# Mutational analysis of a minibinder against Imm1

The target is the immunity protein Imm1 from Saccharothrix ecbatanensis, possibly a single domain of it. Its binding site combines a strand available for backbone pairing, a largely nonpolar helix surface flanked by arginines, and a loop near the N terminus.

Target sequence: MDHTEWETMMYVGDSEFRVTQEGPHPNHQLRVSVRPAYGFAALNYMDQEDPHLTIANSYNPIRPVPDVDLIFSGSTGTVFPRTAAISIVDARSALVEWLMTRKRPSCIQWRPYDAY

Starting 77-residue minibinder: GRRLYAILYMRVPDDIPLEEARKPFDLFAEVIAEVRERLDEDLTLTLIVRYFSDDDDDDATEKVVTVTARPLYDDDN

A model of the two together, with the target as the first chain:
Amino acid sequence: MDHTEWETMMYVGDSEFRVTQEGPHPNHQLRVSVRPAYGFAALNYMDQEDPHLTIANSYNPIRPVPDVDLIFSGSTGTVFPRTAAISIVDARSALVEWLMTRKRPSCIQWRPYDAY
Amino acid sequence: GRRLYAILYMRVPDDIPLEEARKPFDLFAEVIAEVRERLDEDLTLTLIVRYFSDDDDDDATEKVVTVTARPLYDDDN
Repeated sequence: MDHTEWETMMYVGDSEFRVTQEGPHPNHQLRVSVRPAYGFAALNYMDQEDPHLTIANSYNPIRPVPDVDLIFSGSTGTVFPRTAAISIVDARSALVEWLMTRKRPSCIQWRPYDAY
Repeated sequence: GRRLYAILYMRVPDDIPLEEARKPFDLFAEVIAEVRERLDEDLTLTLIVRYFSDDDDDDATEKVVTVTARPLYDDDN
């Protein structure tokens, strides 16, 4: 086994965790999947306080779509749609913006999670 | 100061050393370095690394790493 594939999920809570009887839950969530050898990543952003775009995937407008699968969920083997694959440079910029602002990054495009 | 929690989940087979599993962390190290240069207040990032086993249940091994990002000009005080 030469390499491992893995998923990466990030949550943000600036004292904004909701606490229920099941435990604390973040009110914002950023999921990041990265394939460094191919130079691509994909992001999924959830904002429980945004009723119009509660869950969104990153979006790459360039065609043809990148020929890379990025893990969405390791436990199910689900992958992002290939239109979600963006360059690591753009993903890095989005992560910086997210940590600086605590808001969905505006430096990349997004599509609703249910969109094809 | 402002406290942020970012939780990193990584699915890594049990038999892979942590050093090999940390390659995605290099991206976060670059991000943290840039945020540190630009942030005007303290940011504490908690990184939770979870390993998923091939065992017959959903058990996971969890390791917590805390990273602090601070504005660079605080170093000048």

All structures and changes in binding described here are computed, and none is measured in the laboratory. Each mutant is built on the running best, initially the starting design, and all mutations are in the binder.

## Leu4 to Met and Glu30 to Gln

With Leu4 to Met and Glu30 to Gln, predicted affinity is essentially neither gained nor lost. Position 4, on the first strand, trades target Val12 and Arg102 for target Trp98 and Leu99. On the helix, Gln30 replaces a salt bridge to target Arg92 with a hydrogen bond, suggesting that a charge at position 30 is dispensable. Neither mutation is kept.

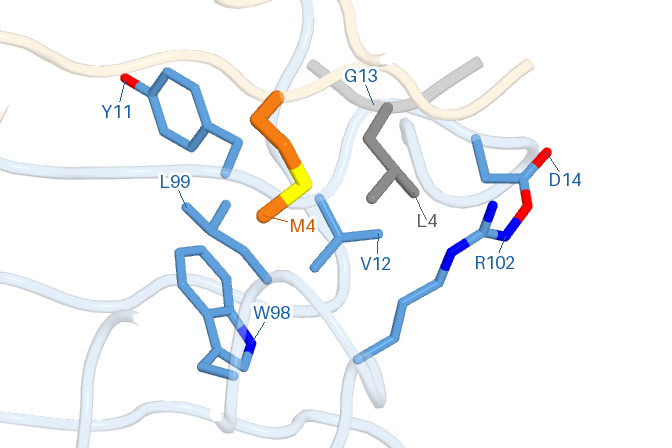
Leu4 to Met near target Val12, Trp98, Leu99 and Arg102, with the old side chain gray, the new one orange and target residues blue. Dashes in these pictures mark polar contacts in a single prediction; some don't hold up in repeat predictions, and the text doesn't count them.

## Glu30 to Asp and Leu43 to Met

Glu30 to Asp with Leu43 to Met is expected to leave binding about unchanged. The shorter Asp30 still forms the salt bridge to target Arg92. On the second strand, Met43 only grazes target Leu99, where leucine has no stable contact. The starting design stands.

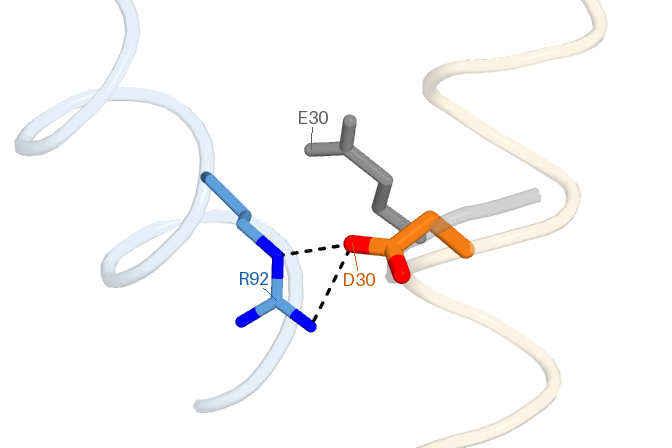
Glu30 to Asp beside target Arg92.

## Arg2 to Met and Phe28 to Val

The mutant with Arg2 to Met and Phe28 to Val is predicted to be about as able to bind as the running best. Met2 removes a positive charge near target Arg102 and rests against that residue and target Val12. The smaller Val28 keeps target Met10 but loses target Thr8. These effects may offset each other, and the pair is not retained.

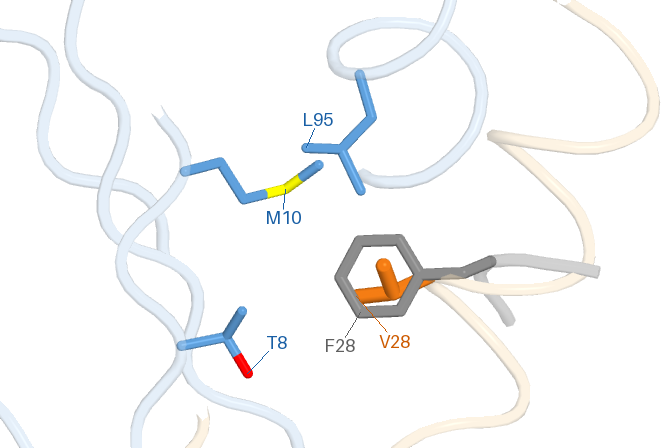
Phe28 to Val near target Thr8, Met10 and Leu95.

## Arg2 to Lys and Val31 to Ile

Per the model, Arg2 to Lys with Val31 to Ile probably impairs recognition of the target. Beforehand, Arg2 lies against target Arg102, and Val31 against target Arg92, Leu95 and Val96. The mutant cannot be placed reliably, so contacts do not explain the loss, and it is discarded.

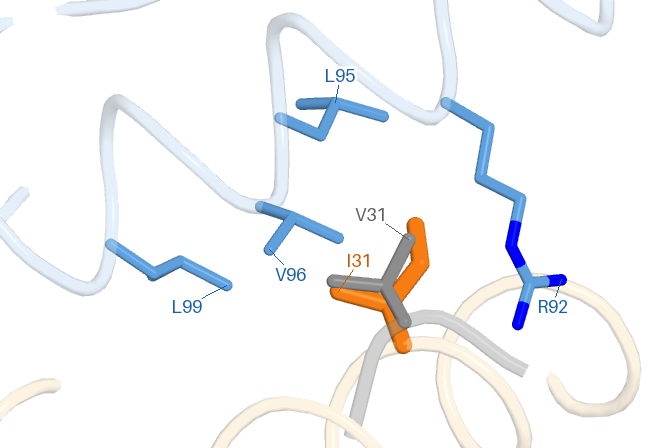
Val31 to Ile among target Arg92, Leu95, Val96 and Leu99.

## Met10 to His and Pro13 to Thr

After Met10 to His and Pro13 to Thr, computed affinity is much the same. His10 gives up methionine's contact with target Trp6 and only brushes target Thr8 and Met9, while Thr13 loses proline's contacts with target Met1 and Thr4. The binder shifts, perhaps compensating as its Ile16 reaches target Trp6 and its Arg2 hydrogen-bonds to the backbone of target Met100. Neither mutation is carried forward.

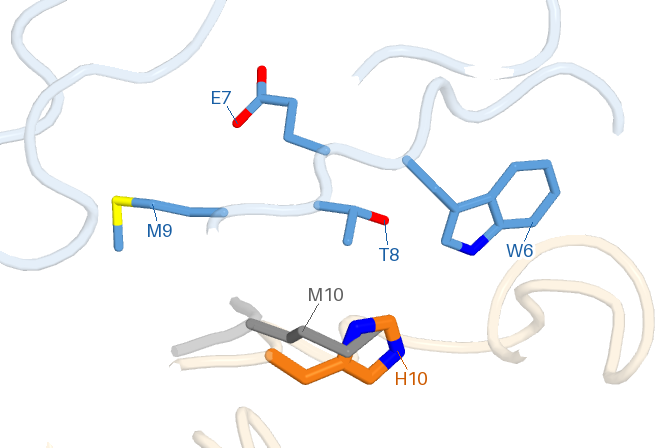
Met10 to His near target Trp6, Thr8 and Met9.

## Leu4 to Arg and Pro24 to Arg

Leu4 to Arg with Pro24 to Arg is expected to strengthen binding. Arg4 keeps leucine's contacts with target Val12 and Arg102 and adds hydrogen bonds to the backbone of target Leu99 and Met100. Arginine suits such a helix end, where carbonyl groups are often exposed.

The binder repositions, and its helix residue 24 exchanges contact with target Trp6 for a salt bridge to target Glu5 and packing against target Val34 and Pro36. The new interactions apparently outweigh repulsion from nearby target Arg102 and Arg35, although neither mutation can be credited alone. This mutant becomes the running best.

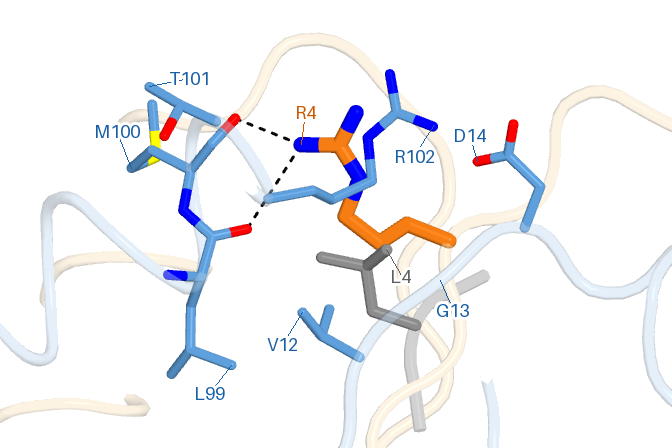
Leu4 to Arg near target Val12, Leu99, Met100 and Arg102.

## Arg2 to Asn and Arg4 to Phe

Arg2 to Asn and Arg4 to Phe are predicted to leave the binder less able to bind. Position 2 has no stable contact before or after. Phe4 lies against target Val12, Leu99 and Arg102 but cannot donate arginine's hydrogen bonds to the target backbone, a plausible cause of the decline. Both arginines stay.

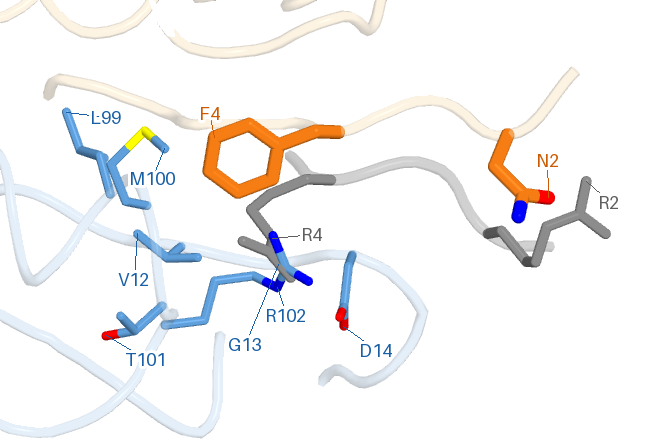
Arg4 to Phe and Arg2 to Asn, with target Val12, Leu99, Met100 and Arg102.

## Glu34 to Leu and Leu39 to Tyr

In the model, Glu34 to Leu with Leu39 to Tyr severely impairs recognition. In the running best, Glu34 forms a salt bridge with target Arg92 and touches target Val96, while loop residue Leu39 meets target Met100. The mutant has no dependable binding geometry and is dropped. The lost charge, the bulkier ring or both could be responsible.

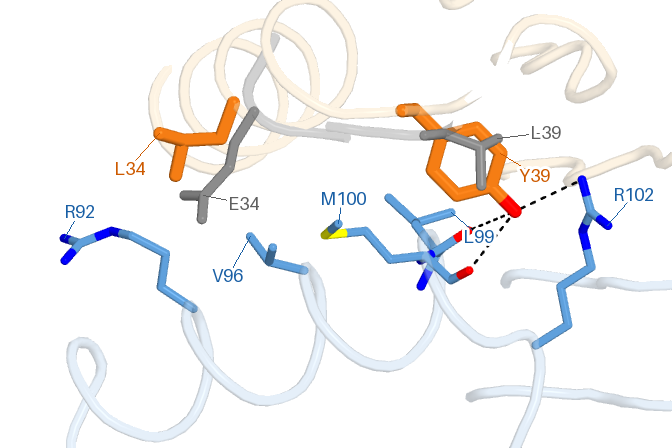
Glu34 to Leu and Leu39 to Tyr, with target Arg92, Val96 and Met100.

## Ile7 to Ser and Ile16 to Lys

As a result of Ile7 to Ser and Ile16 to Lys, predicted affinity falls. Ser7 preserves backbone pairing with target Tyr11, and position 16 moves from a marginal contact with target Glu5 onto target Trp6. Binder Arg24, however, loses its salt bridge to target Glu5. That loss and serine's weaker preference for strands may both contribute. The pair is not kept.

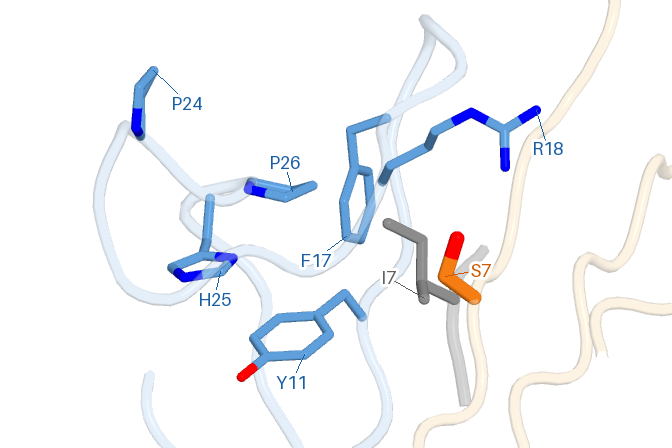
Ile7 to Ser near target Tyr11, Phe17 and Pro24.

## Arg24 to Lys and Arg36 to Ala

Arg24 to Lys with Arg36 to Ala is expected to weaken binding greatly. Lys24 hydrogen-bonds to target Thr8 and the backbone of target Thr4 and Trp6, abandoning target Glu5, Val34 and Pro36 as the binder shifts. Position 36 has no stable target contact in either form. Positive charge alone may therefore be insufficient at position 24, although an indirect effect of Ala36 remains possible. The running best is unchanged.

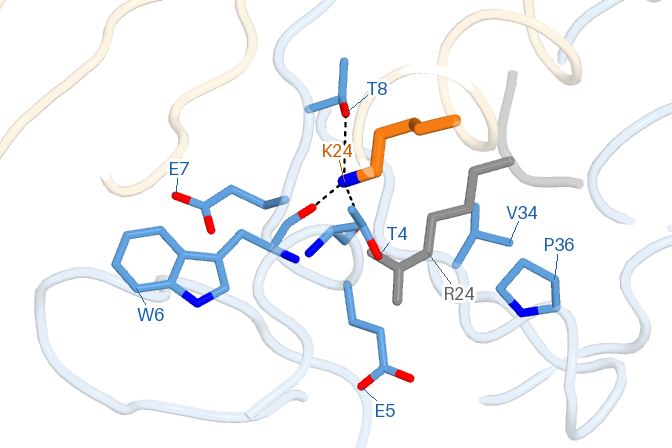
Arg24 to Lys near target Thr4, Glu5, Trp6 and Thr8.

## Arg24 to Tyr and Val31 to Glu

The mutant with Arg24 to Tyr and Val31 to Glu is predicted to be far less able to bind. Its placement is uncertain, so any explanation rests on the old contacts. Tyrosine cannot form the salt bridge to target Glu5, and Glu31 would bring a charge against nonpolar target Leu95 and Val96. Both mutations are discarded.

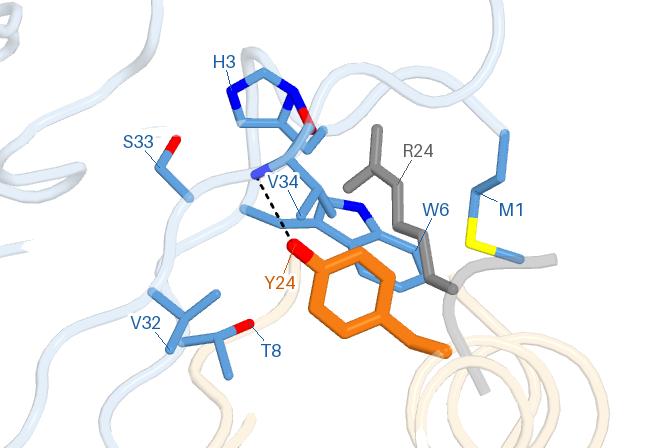
Arg24 to Tyr near target Trp6, Thr8 and Val34.

## Ala6 to Ile and Ile7 to Leu

Per the model, Ala6 to Ile with Ile7 to Leu probably enhances recognition. Position 6 switches from target Val12 to target Leu99. Leu7 retains the backbone hydrogen bond to target Tyr11 and now also nestles against target Tyr11, Phe17 and Pro24. Adjacent strand residues point in opposite directions, so the pair may improve nonpolar packing on both faces. This mutant becomes the running best.

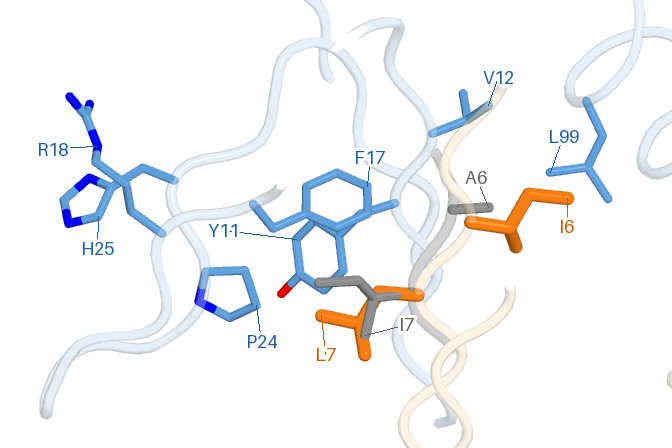
Ala6 to Ile and Ile7 to Leu, with target Tyr11, Phe17, Pro24 and Leu99.

## Glu34 to Trp and Arg38 to Glu

With Glu34 to Trp and Arg38 to Glu, computed affinity drops sharply. No reliable complex emerges, and the pair is rejected. Trp34 cannot reproduce the salt bridge to target Arg92, and Glu38 is shorter than the arginine that lies against target Met100. As with Leu34, removal of the acid accompanies a large loss, but its effect is not isolated.

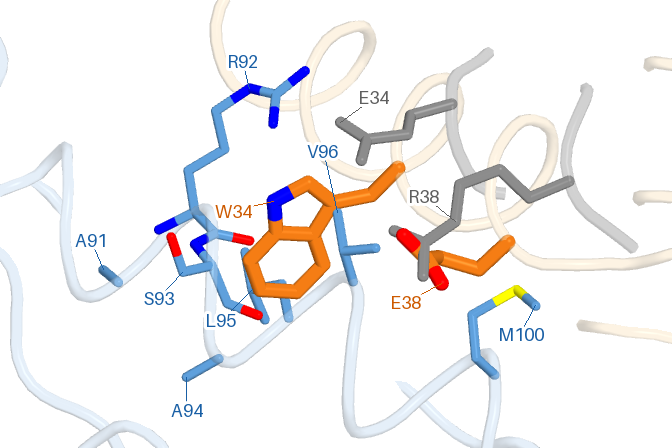
Glu34 to Trp and Arg38 to Glu, superimposed on the earlier design's pose, near target Arg92, Val96 and Met100.

## Glu30 to Lys and Leu39 to Gly

Glu30 to Lys with Leu39 to Gly is expected to weaken binding substantially. Lys30 still touches target Arg92 but replaces a salt bridge with a like charge. Gly39 retains little of leucine's contact with target Met100, and binder Arg4 loses its hydrogen bond to that residue's backbone. Either mutation could account for the result, and neither is kept.

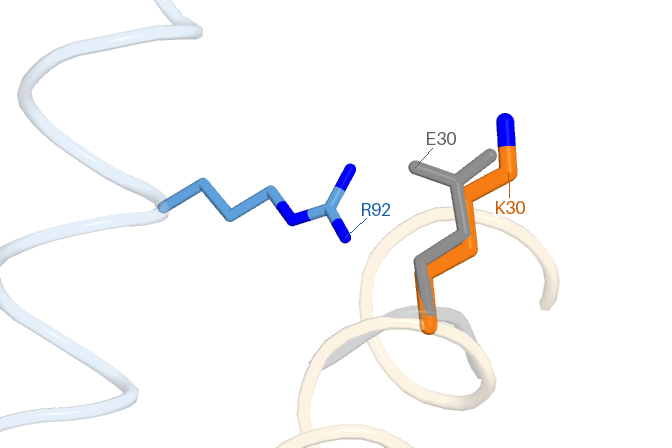
Glu30 to Lys beside target Arg92.

## Met10 to Thr and Leu39 to Tyr

Met10 to Thr and Leu39 to Tyr are predicted to leave the binder much less able to bind. Thr10 replaces a faint contact with target Thr8 by a hydrogen bond to the backbone of target Glu7, and Tyr39 still meets target Met100. Binder Arg11 loses target Trp6, and binder Glu20 and Lys23 lose target Pro36, but other contacts form, leaving the size of the decline unexplained. The pair is dropped.

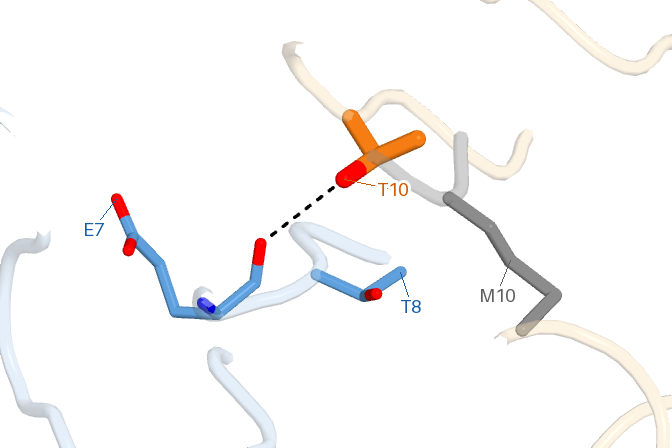
Met10 to Thr near target Glu7 and Thr8.

## Val12 to Met and Val31 to Ile

According to the model, Val12 to Met with Val31 to Ile probably improves recognition. Met12 lightly touches target Trp6, where valine has no stable contact. Ile31 keeps target Arg92 and Leu95 but loses target Val96, while binder Leu27 moves from target Arg92 to target Ile88.

These modest changes do not clearly explain the gain. They accompany a different outcome from the earlier Ile31 mutant, whose decline may reflect Lys2 or the different background. This mutant becomes the running best.

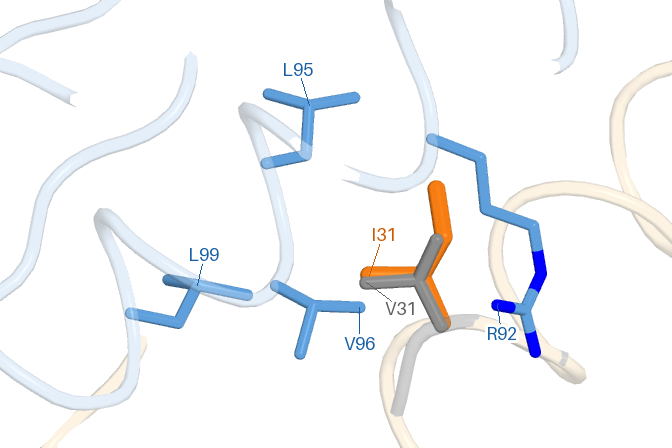
Val31 to Ile among target Arg92, Leu95, Val96 and Leu99.

## Ile16 to Thr and Val35 to Ala

As a result of Ile16 to Thr and Val35 to Ala, predicted affinity decreases. Loop position 16 makes no lasting contact either way. Val35 spans target Val96, Leu99 and Met100, whereas alanine reaches only Leu99, probably leaving this nonpolar patch underfilled. The running best stands.

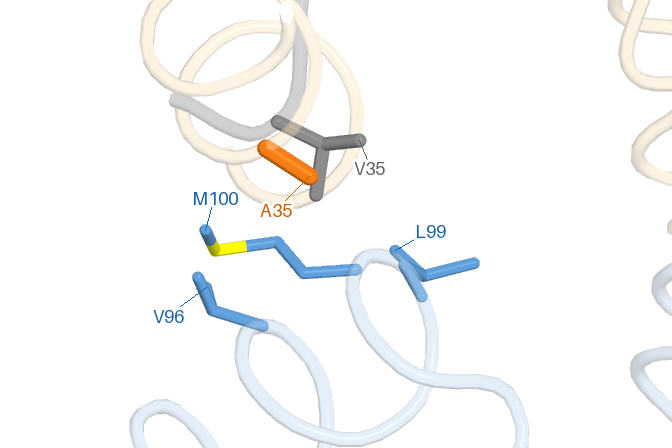
Val35 to Ala near target Val96, Leu99 and Met100.

## Ile6 to Val and Phe52 to Tyr

Ile6 to Val with Phe52 to Tyr is expected to leave binding about unchanged. Val6 still contacts target Leu99, and Tyr52, on the second strand, still lies against target Trp6. Both conservative mutations appear tolerated, but neither is adopted.

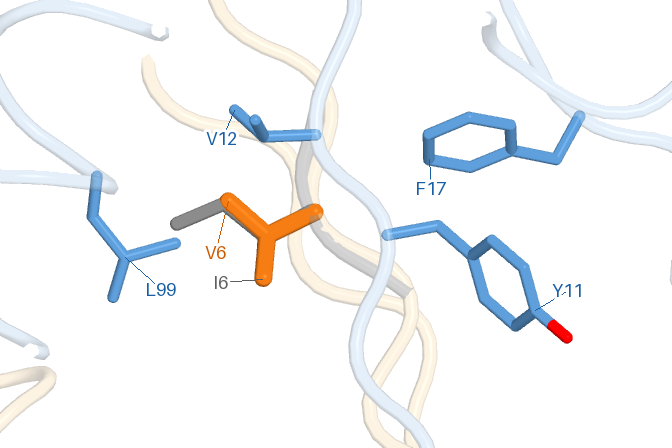
Ile6 to Val near target Val12 and Leu99.

## Phe52 to Tyr and Ser53 to Asn

The mutant with Phe52 to Tyr and Ser53 to Asn is predicted to bind about as well as the running best. The ring again keeps its contact with target Trp6, and loop position 53 has no stable partner before or after. The added hydroxyl seems to matter little, and the pair is not retained.

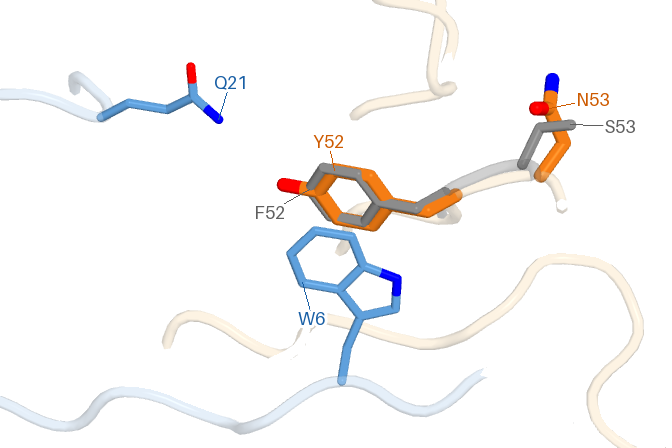
Phe52 to Tyr and Ser53 to Asn, with target Trp6 and Gln21.

## The final design

The overall best design carries Leu4 to Arg, Ala6 to Ile, Ile7 to Leu, Val12 to Met, Pro24 to Arg and Val31 to Ile. Its interface is modelled with confidence, and its predicted binding is far better than that of the starting design.

Final sequence: GRRRYILLYMRMPDDIPLEEARKRFDLFAEIIAEVRERLDEDLTLTLIVRYFSDDDDDDATEKVVTVTARPLYDDDN

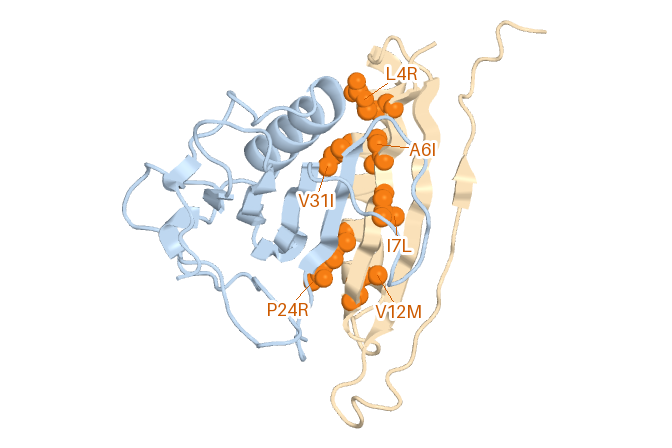
The final complex, with the target pale blue, the binder pale orange and side chains that differ from the start as orange spheres.

## What the predictions favor against Imm1

The predictions favor a binder strand whose residues 5, 7 and 9 pair through the backbone with target Gly13, Tyr11 and Met9. Aliphatic side chains suit both faces, with isoleucine or valine at position 6 against target Leu99 and leucine at position 7 against target Tyr11 and Phe17. Arginine is preferred at binder position 4, bonding to the backbone of target Leu99 and Met100, and at position 24, pairing with target Glu5.

Along the binder helix and the following loop, nonpolar Ile31, Val35 and Leu39 cover target Leu95, Val96, Leu99 and Met100, while binder Glu34 pairs with target Arg92. Binder position 30 accepts glutamate, aspartate or glutamine, and position 52 accepts phenylalanine or tyrosine.

Because the mutations come in pairs, these individual preferences are inferences. With that limit, the predictions argue against replacing binder Arg4, Arg24 or Glu34, placing a positive charge at position 30 or an acid at 31, shrinking positions 7 or 35, and exchanging Leu39 for glycine or tyrosine.